Researcher: The binder covers a surface rich in arginine and lysine, spread over helices and loops of a DUF559 domain-containing protein from Sphingomonas.

The target is: MLKGNGRSYRRAKRLRREMTLPEVLLWQAVRGRDGEKWRKQHPAGPYILDFYCDAVRLCVEIDGEMHAHGTAPAADARRDAWLAAEGVATLRIPAVEVLNNLDGLVMWIGEVVAERRRDIRGG

The starting minibinder is: QLSIIIELQDLADDFDYDEVVEGLPEEEQDKAIIRLAELEDQVYYADDAEEAVKAFAKYMKFAKEIMNPDNKELKKFYEKKKKELKKLAKEAKQ

In silico complex, binder last:
Amino acid sequence: MLKGNGRSYRRAKRLRREMTLPEVLLWQAVRGRDGEKWRKQHPAGPYILDFYCDAVRLCVEIDGEMHAHGTAPAADARRDAWLAAEGVATLRIPAVEVLNNLDGLVMWIGEVVAERRRDIRGG
Amino acid sequence: QLSIIIELQDLADDFDYDEVVEGLPEEEQDKAIIRLAELEDQVYYADDAEEAVKAFAKYMKFAKEIMNPDNKELKKFYEKKKKELKKLAKEAKQ
């Protein structure tokens, strides 16, 4: 289980109460689905993950219009590398896709979860 | 079962950690928040509604033990959540 500290737990809790519309829509669609346990705004080292499924170590990030401007690609790469070292895969999803194709995204996320669960059981 | 678990998760999410711990000495606040987060995890990772009820009850008990008794807004908020927990606990037994 990925962990945080008091400061990061405070920040994550605040973020959970202030989610954007794409975040709310995706959360409502994945939470508890197919028996999987998801967390929202979950602390992980120096980062806070939008959505995290610990059972298959999968992170889903909504890439919003508020890019981490100027350094977003490099920051994303460092974040993804850090997570990968912890055995966590990252799916990055544009906010517009959540708004325009929620059902398709949810099905795709479910397929990724199922594949990762099979790999864990097989391994 | 799932709707009860979801409601309990939402009830736990409604708590403001800063407000709950505000009456504690600063050094104690981070430890208390970590404990609240651990108890919240138990609600999220519960396997059924009754387990989630028990986990949220532990969360509520700890929050009550540490909250500033003079914070009347928090006390009123707490009592509302206690009523919701009682209702959901009954539903979980069905």

Modeller: All structures and binding outcomes here are predicted from models, not measured. Each trial is compared with the parent sequence, the best design up to that point.

Researcher: What comes of changing aspartate 16 to leucine, in a binder loop?

Modeller: Predicted affinity increases, and the swap joins the parent sequence. Asp16 forms a salt bridge with the target's Arg17, whereas leucine rests against Lys13, Arg14 and Arg17, probably exploiting their hydrocarbon stems. The binder's Asp13 also gains a salt bridge to Arg16.

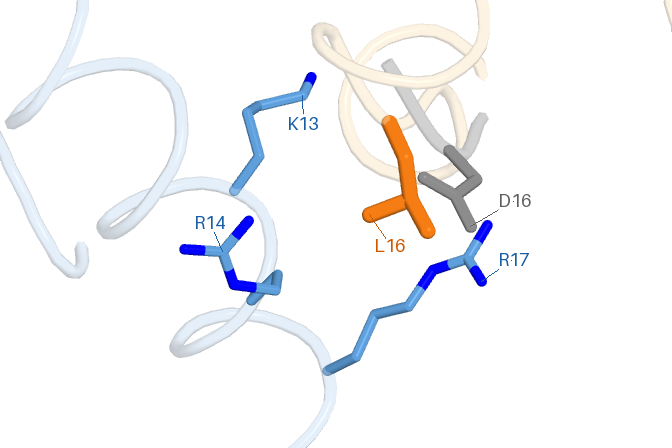
Aspartate 16 to leucine beside Lys13, Arg14 and Arg17, with the old side chain gray, the new one orange and target residues blue. Throughout, dashed lines are the polar contacts of just the one model drawn; the text follows the consensus of the predictions, so the two can differ.

Researcher: And glutamate 40 to aspartate, in the binder's third helix?

Modeller: It ranks far lower. Glu40 pairs with the target's Lys13, Arg16 and Arg39, but aspartate keeps only Lys13. The charge is the same, so the shorter reach is the likely cause.

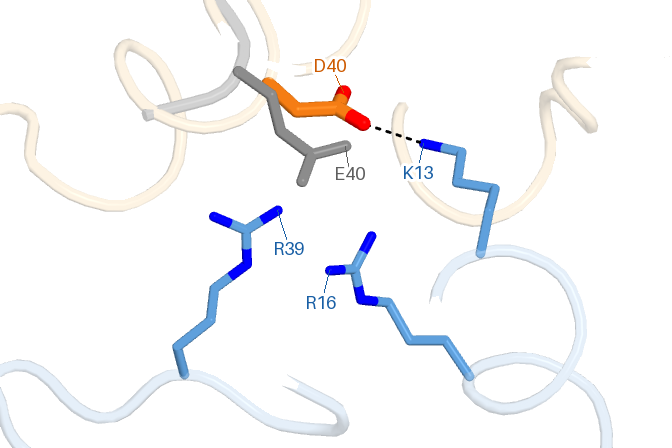
Glutamate 40 to aspartate, with target Lys13, Arg16 and Arg39.

Researcher: How about leucine 16 to aspartate, together with lysine 76 to glutamate?

Modeller: The pair is expected to hurt. Asp16 recovers its salt bridge to the target's Arg17 but gives up leucine's broader packing, consistent with the first trial. Binder position 76 makes no lasting target contact either way, though it could still contribute.

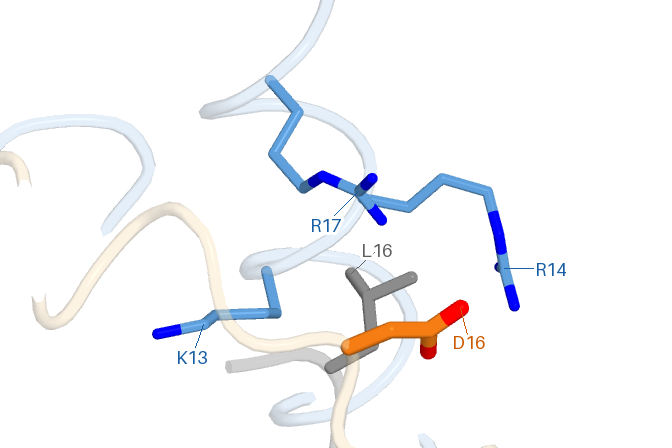
Leucine 16 to aspartate, near target Lys13, Arg14 and Arg17.

Researcher: What about aspartate 10 to asparagine in the first helix, with aspartate 41 to asparagine in the third?

Modeller: Predicted affinity decreases. Salt bridges to the target's Arg31 and Arg39, respectively, become hydrogen bonds, and binder position 41 also loses Met1 and Lys3. Removing negative charge probably suits this basic surface poorly, but the two effects cannot be separated.

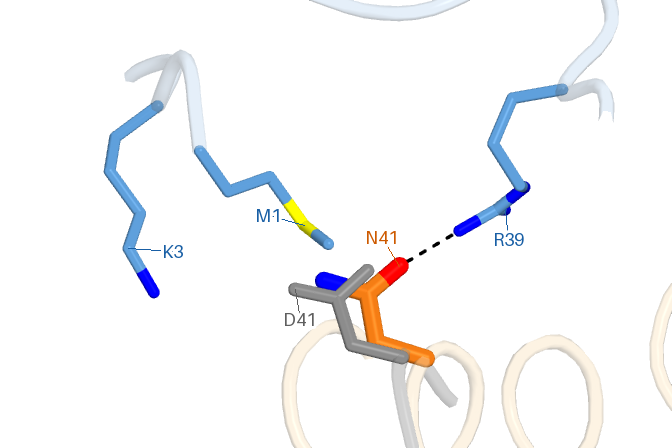
Aspartate 41 to asparagine, with target Met1, Lys3 and Arg39.

Researcher: Suppose we change aspartate 14 to leucine and alanine 37 to leucine?

Modeller: That is computed to be strongly unfavorable, and no reliable bound arrangement emerges. In the parent sequence, Asp14 makes a backbone hydrogen bond to the target's Arg17, and Ala37, in the third helix, sits against the target's Tyr9. Crowding there is plausible, but either swap could be responsible.

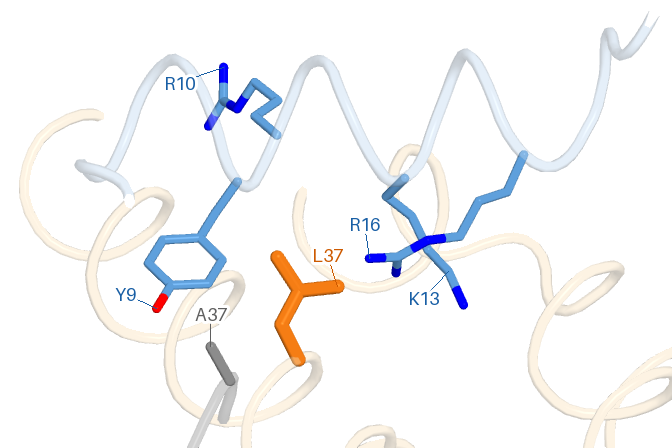
Alanine 37 to leucine, amid target Tyr9, Arg10, Lys13 and Arg16.

Researcher: And alanine 37 to serine, with tyrosine 45 to phenylalanine further along that helix?

Modeller: This design ranks much lower. Serine still touches the target's Tyr9, while phenylalanine keeps Met1 and Lys37 but loses Arg39. Either a new hydroxyl in a snug spot or the loss of tyrosine's hydroxyl might be costly.

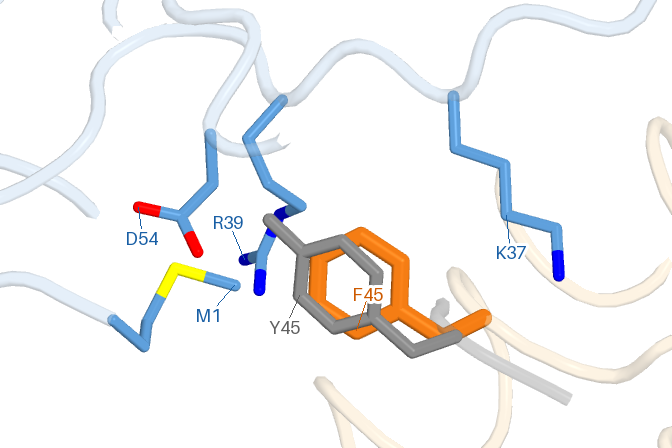
Tyrosine 45 to phenylalanine, with target Met1, Lys37, Arg39 and Asp54.

Researcher: What does phenylalanine 15 to leucine do in the binder's loop?

Modeller: It is expected to hurt. The backbone hydrogen bond to the target's Lys13 survives, but neighboring Leu16 loses Lys13 and Arg14, and the binder's Asp13 loses Arg16. The ring may help hold this loop in shape.

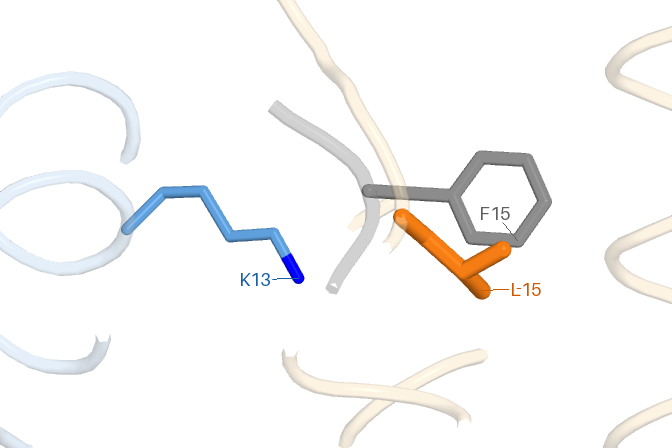
Phenylalanine 15 to leucine, beside target Lys13.

Researcher: How does glutamate 40 to leucine fare?

Modeller: Predicted affinity decreases sharply. Leucine only grazes the target's Lys13, and the salt bridges to Lys13, Arg16 and Arg39 disappear. That cluster of positive charges presumably needs an acidic partner.

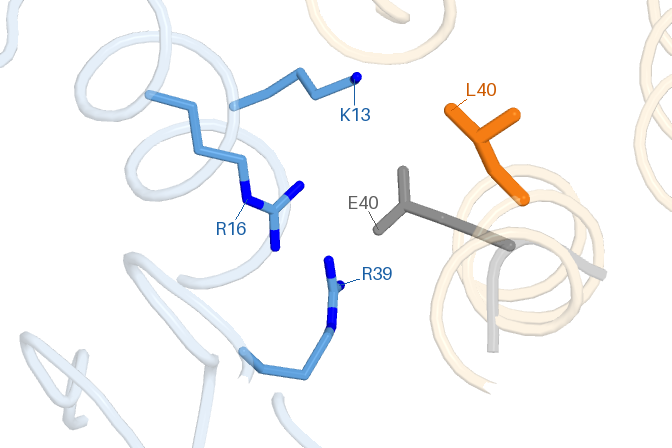
Glutamate 40 to leucine, facing target Lys13, Arg16 and Arg39.

Researcher: And isoleucine 6 to leucine, in the binder's first helix?

Modeller: It ranks higher and is carried forward. Both side chains lie against the target's Arg31, but the leucine design adds a backbone hydrogen bond to it. Moving the branch away from the backbone may let the helix sit more comfortably.

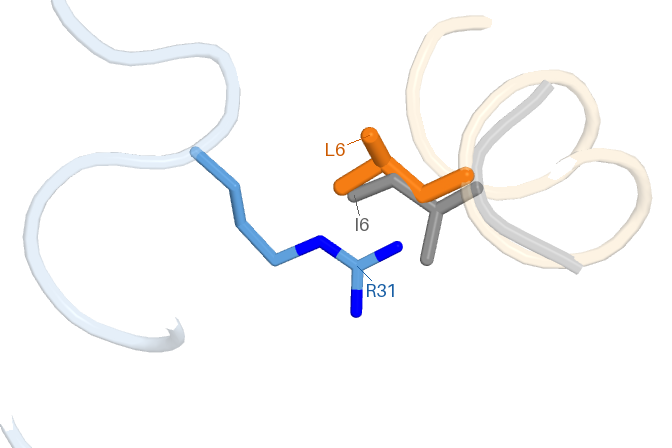
Isoleucine 6 to leucine, beside target Arg31.

Researcher: What happens with alanine 37 to isoleucine alone?

Modeller: The swap is computed to be very unfavorable. Isoleucine still contacts the target's Tyr9, but the binder's Ile34 no longer does. The extra bulk may wedge the helix away from that ring.

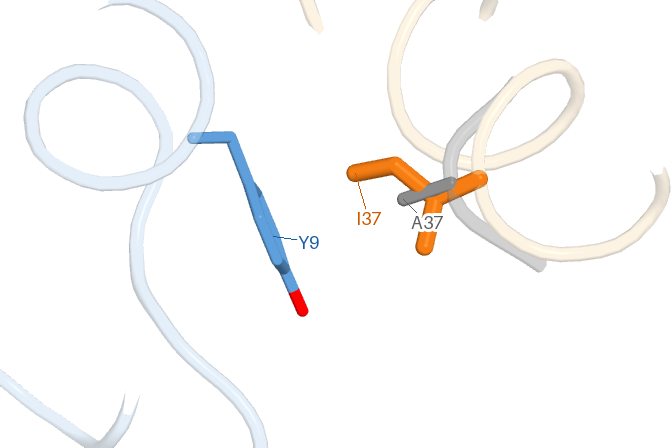
Alanine 37 to isoleucine, beside target Tyr9.

Researcher: What about tyrosine 44 to lysine, also in the third helix?

Modeller: It ranks far lower, with no dependable placement on the target. Tyr44 lies against the target's Trp27 and Arg39. Lysine removes that aromatic surface and brings positive charge toward an arginine, and both probably count against it.

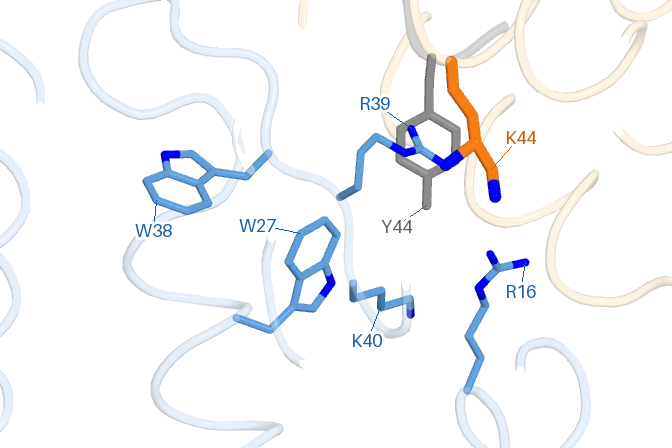
Tyrosine 44 to lysine, with target Arg16, Trp27, Trp38, Arg39 and Lys40.

Researcher: And isoleucine 5 to lysine plus glutamine 9 to glutamate, in the first helix?

Modeller: Together they are expected to help, and both enter the parent sequence. Gln9 only brushes the target's Arg31, whereas glutamate forms a salt bridge with it. That is the likeliest explanation, since binder position 5 has no persistent target contact before or after, but neither swap is isolated.

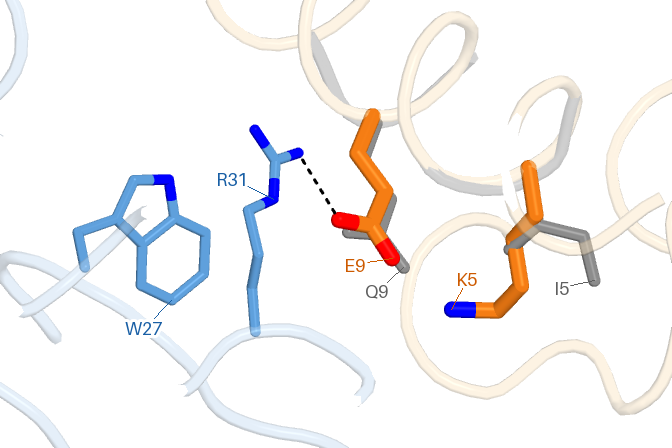
Glutamine 9 to glutamate and isoleucine 5 to lysine, with target Trp27 and Arg31.

Researcher: How about isoleucine 34 to phenylalanine with phenylalanine 77 to leucine?

Modeller: Predicted affinity increases, so both are kept. Phe34 retains isoleucine's contact with the target's Tyr9 and extends to Asn5, while the binder's Glu19 gains a salt bridge to Arg14. The broader ring may cover this patch better. Position 77, in the fifth helix, has no stable target contact, but an indirect effect remains possible.

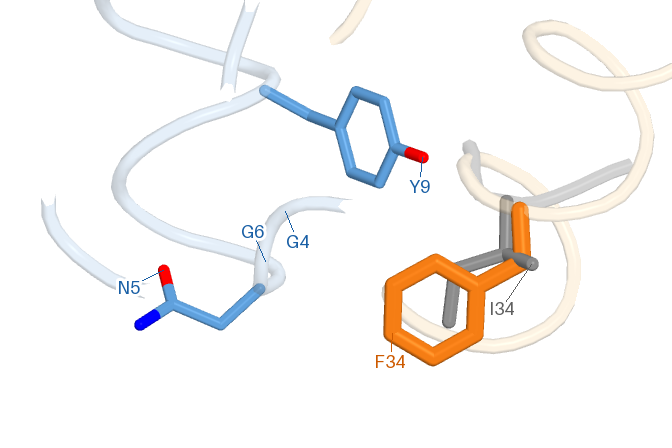
Isoleucine 34 to phenylalanine, with target Gly4, Asn5, Gly6 and Tyr9.

Researcher: What does glutamate 40 to isoleucine give?

Modeller: A large decrease in predicted affinity. Isoleucine scarcely reaches the target's Arg39 and cannot replace glutamate's salt bridges. Taken with aspartate and leucine, this suggests the position needs both length and negative charge.

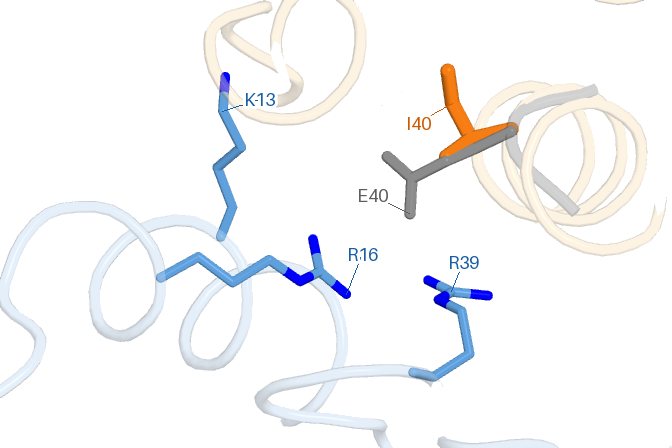
Glutamate 40 to isoleucine, near target Lys13, Arg16 and Arg39.

Researcher: And isoleucine 33 to asparagine with tyrosine 45 to phenylalanine, both in the third helix?

Modeller: The combination is expected to hurt considerably. Ile33 rests on the target's Tyr9 and Arg10, but the polar asparagine keeps only Arg10. Phe45 again loses Arg39. Both designs containing Phe45 rank far lower, yet each carries another swap, so its own cost is unknown.

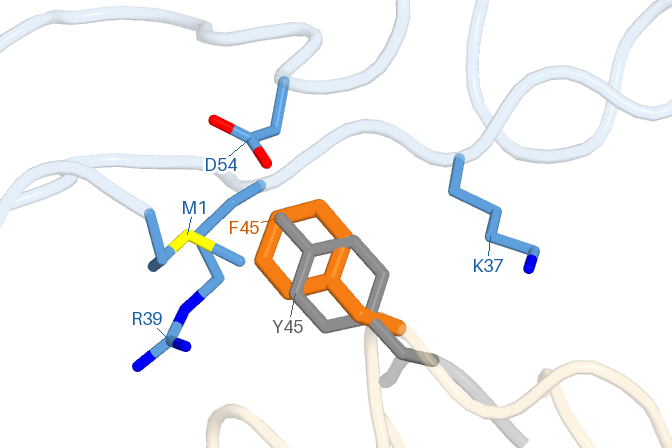
Tyrosine 45 to phenylalanine, among target Met1, Lys37, Arg39 and Asp54.

Researcher: What about leucine 6 to glutamine with glutamine 29 to tryptophan?

Modeller: Predicted affinity is essentially unchanged, and the parent sequence stays. Gln6 keeps leucine's contacts with the target's Arg31 and adds a hydrogen bond to its backbone. In the third helix, Trp29 gives up glutamine's hydrogen bond to Arg10, and the binder's Asp30 loses its salt bridge there. Gains and losses may cancel.

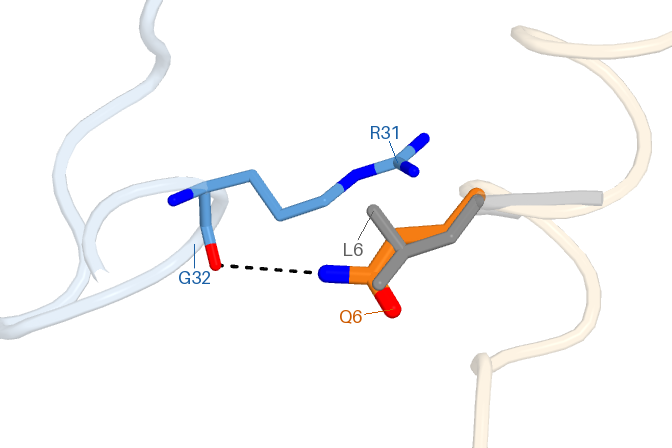
Leucine 6 to glutamine, with target Arg31 and Gly32.

Researcher: Which design comes out best overall?

Modeller: The one combining Lys5, Leu6, Glu9, Leu16, Phe34 and Leu77. It ranks far higher than the start, and its interface is predicted with confidence.

Its sequence is: QLSIKLELEDLADDFLYDEVVEGLPEEEQDKAIFRLAELEDQVYYADDAEEAVKAFAKYMKFAKEIMNPDNKELKKLYEKKKKELKKLAKEAKQ

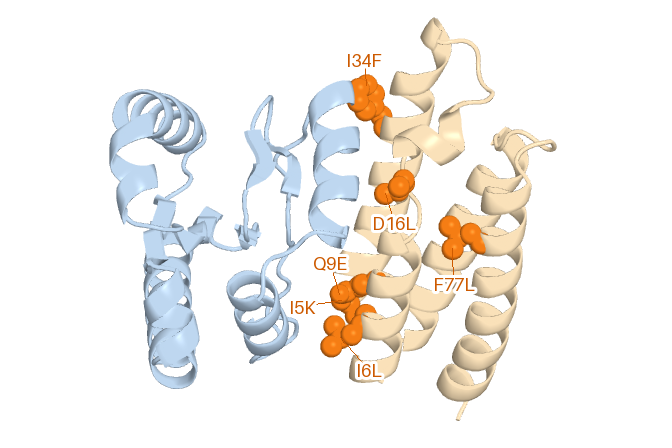
The final complex, with the target pale blue, the binder pale orange and side chains that differ from the start as orange spheres.

Researcher: So what does this target want from a binder?

Modeller: The predictions favor acidic side chains that can reach its positive charges. The clearest case is the binder's Glu40, facing Lys13, Arg16 and Arg39. Paired swaps also support acids at binder positions 9 and 10 for Arg31, and 41 for Arg39.

They favor close packing too: leucine at 16 along the target's lysine and arginine stems, leucine over isoleucine at 6, tyrosine at 44 against Trp27 and Arg39, and phenylalanine at 15, apparently supporting the loop. Around the target's Tyr9, they favor a small alanine at 37 and, less certainly, isoleucine at 33 and phenylalanine at 34. Keeping tyrosine at 45 is the cautious choice.

The changes to avoid, by these predictions, are shortening or neutralizing Glu40, adding bulk at 37, and replacing the ring at 44 with a positive charge.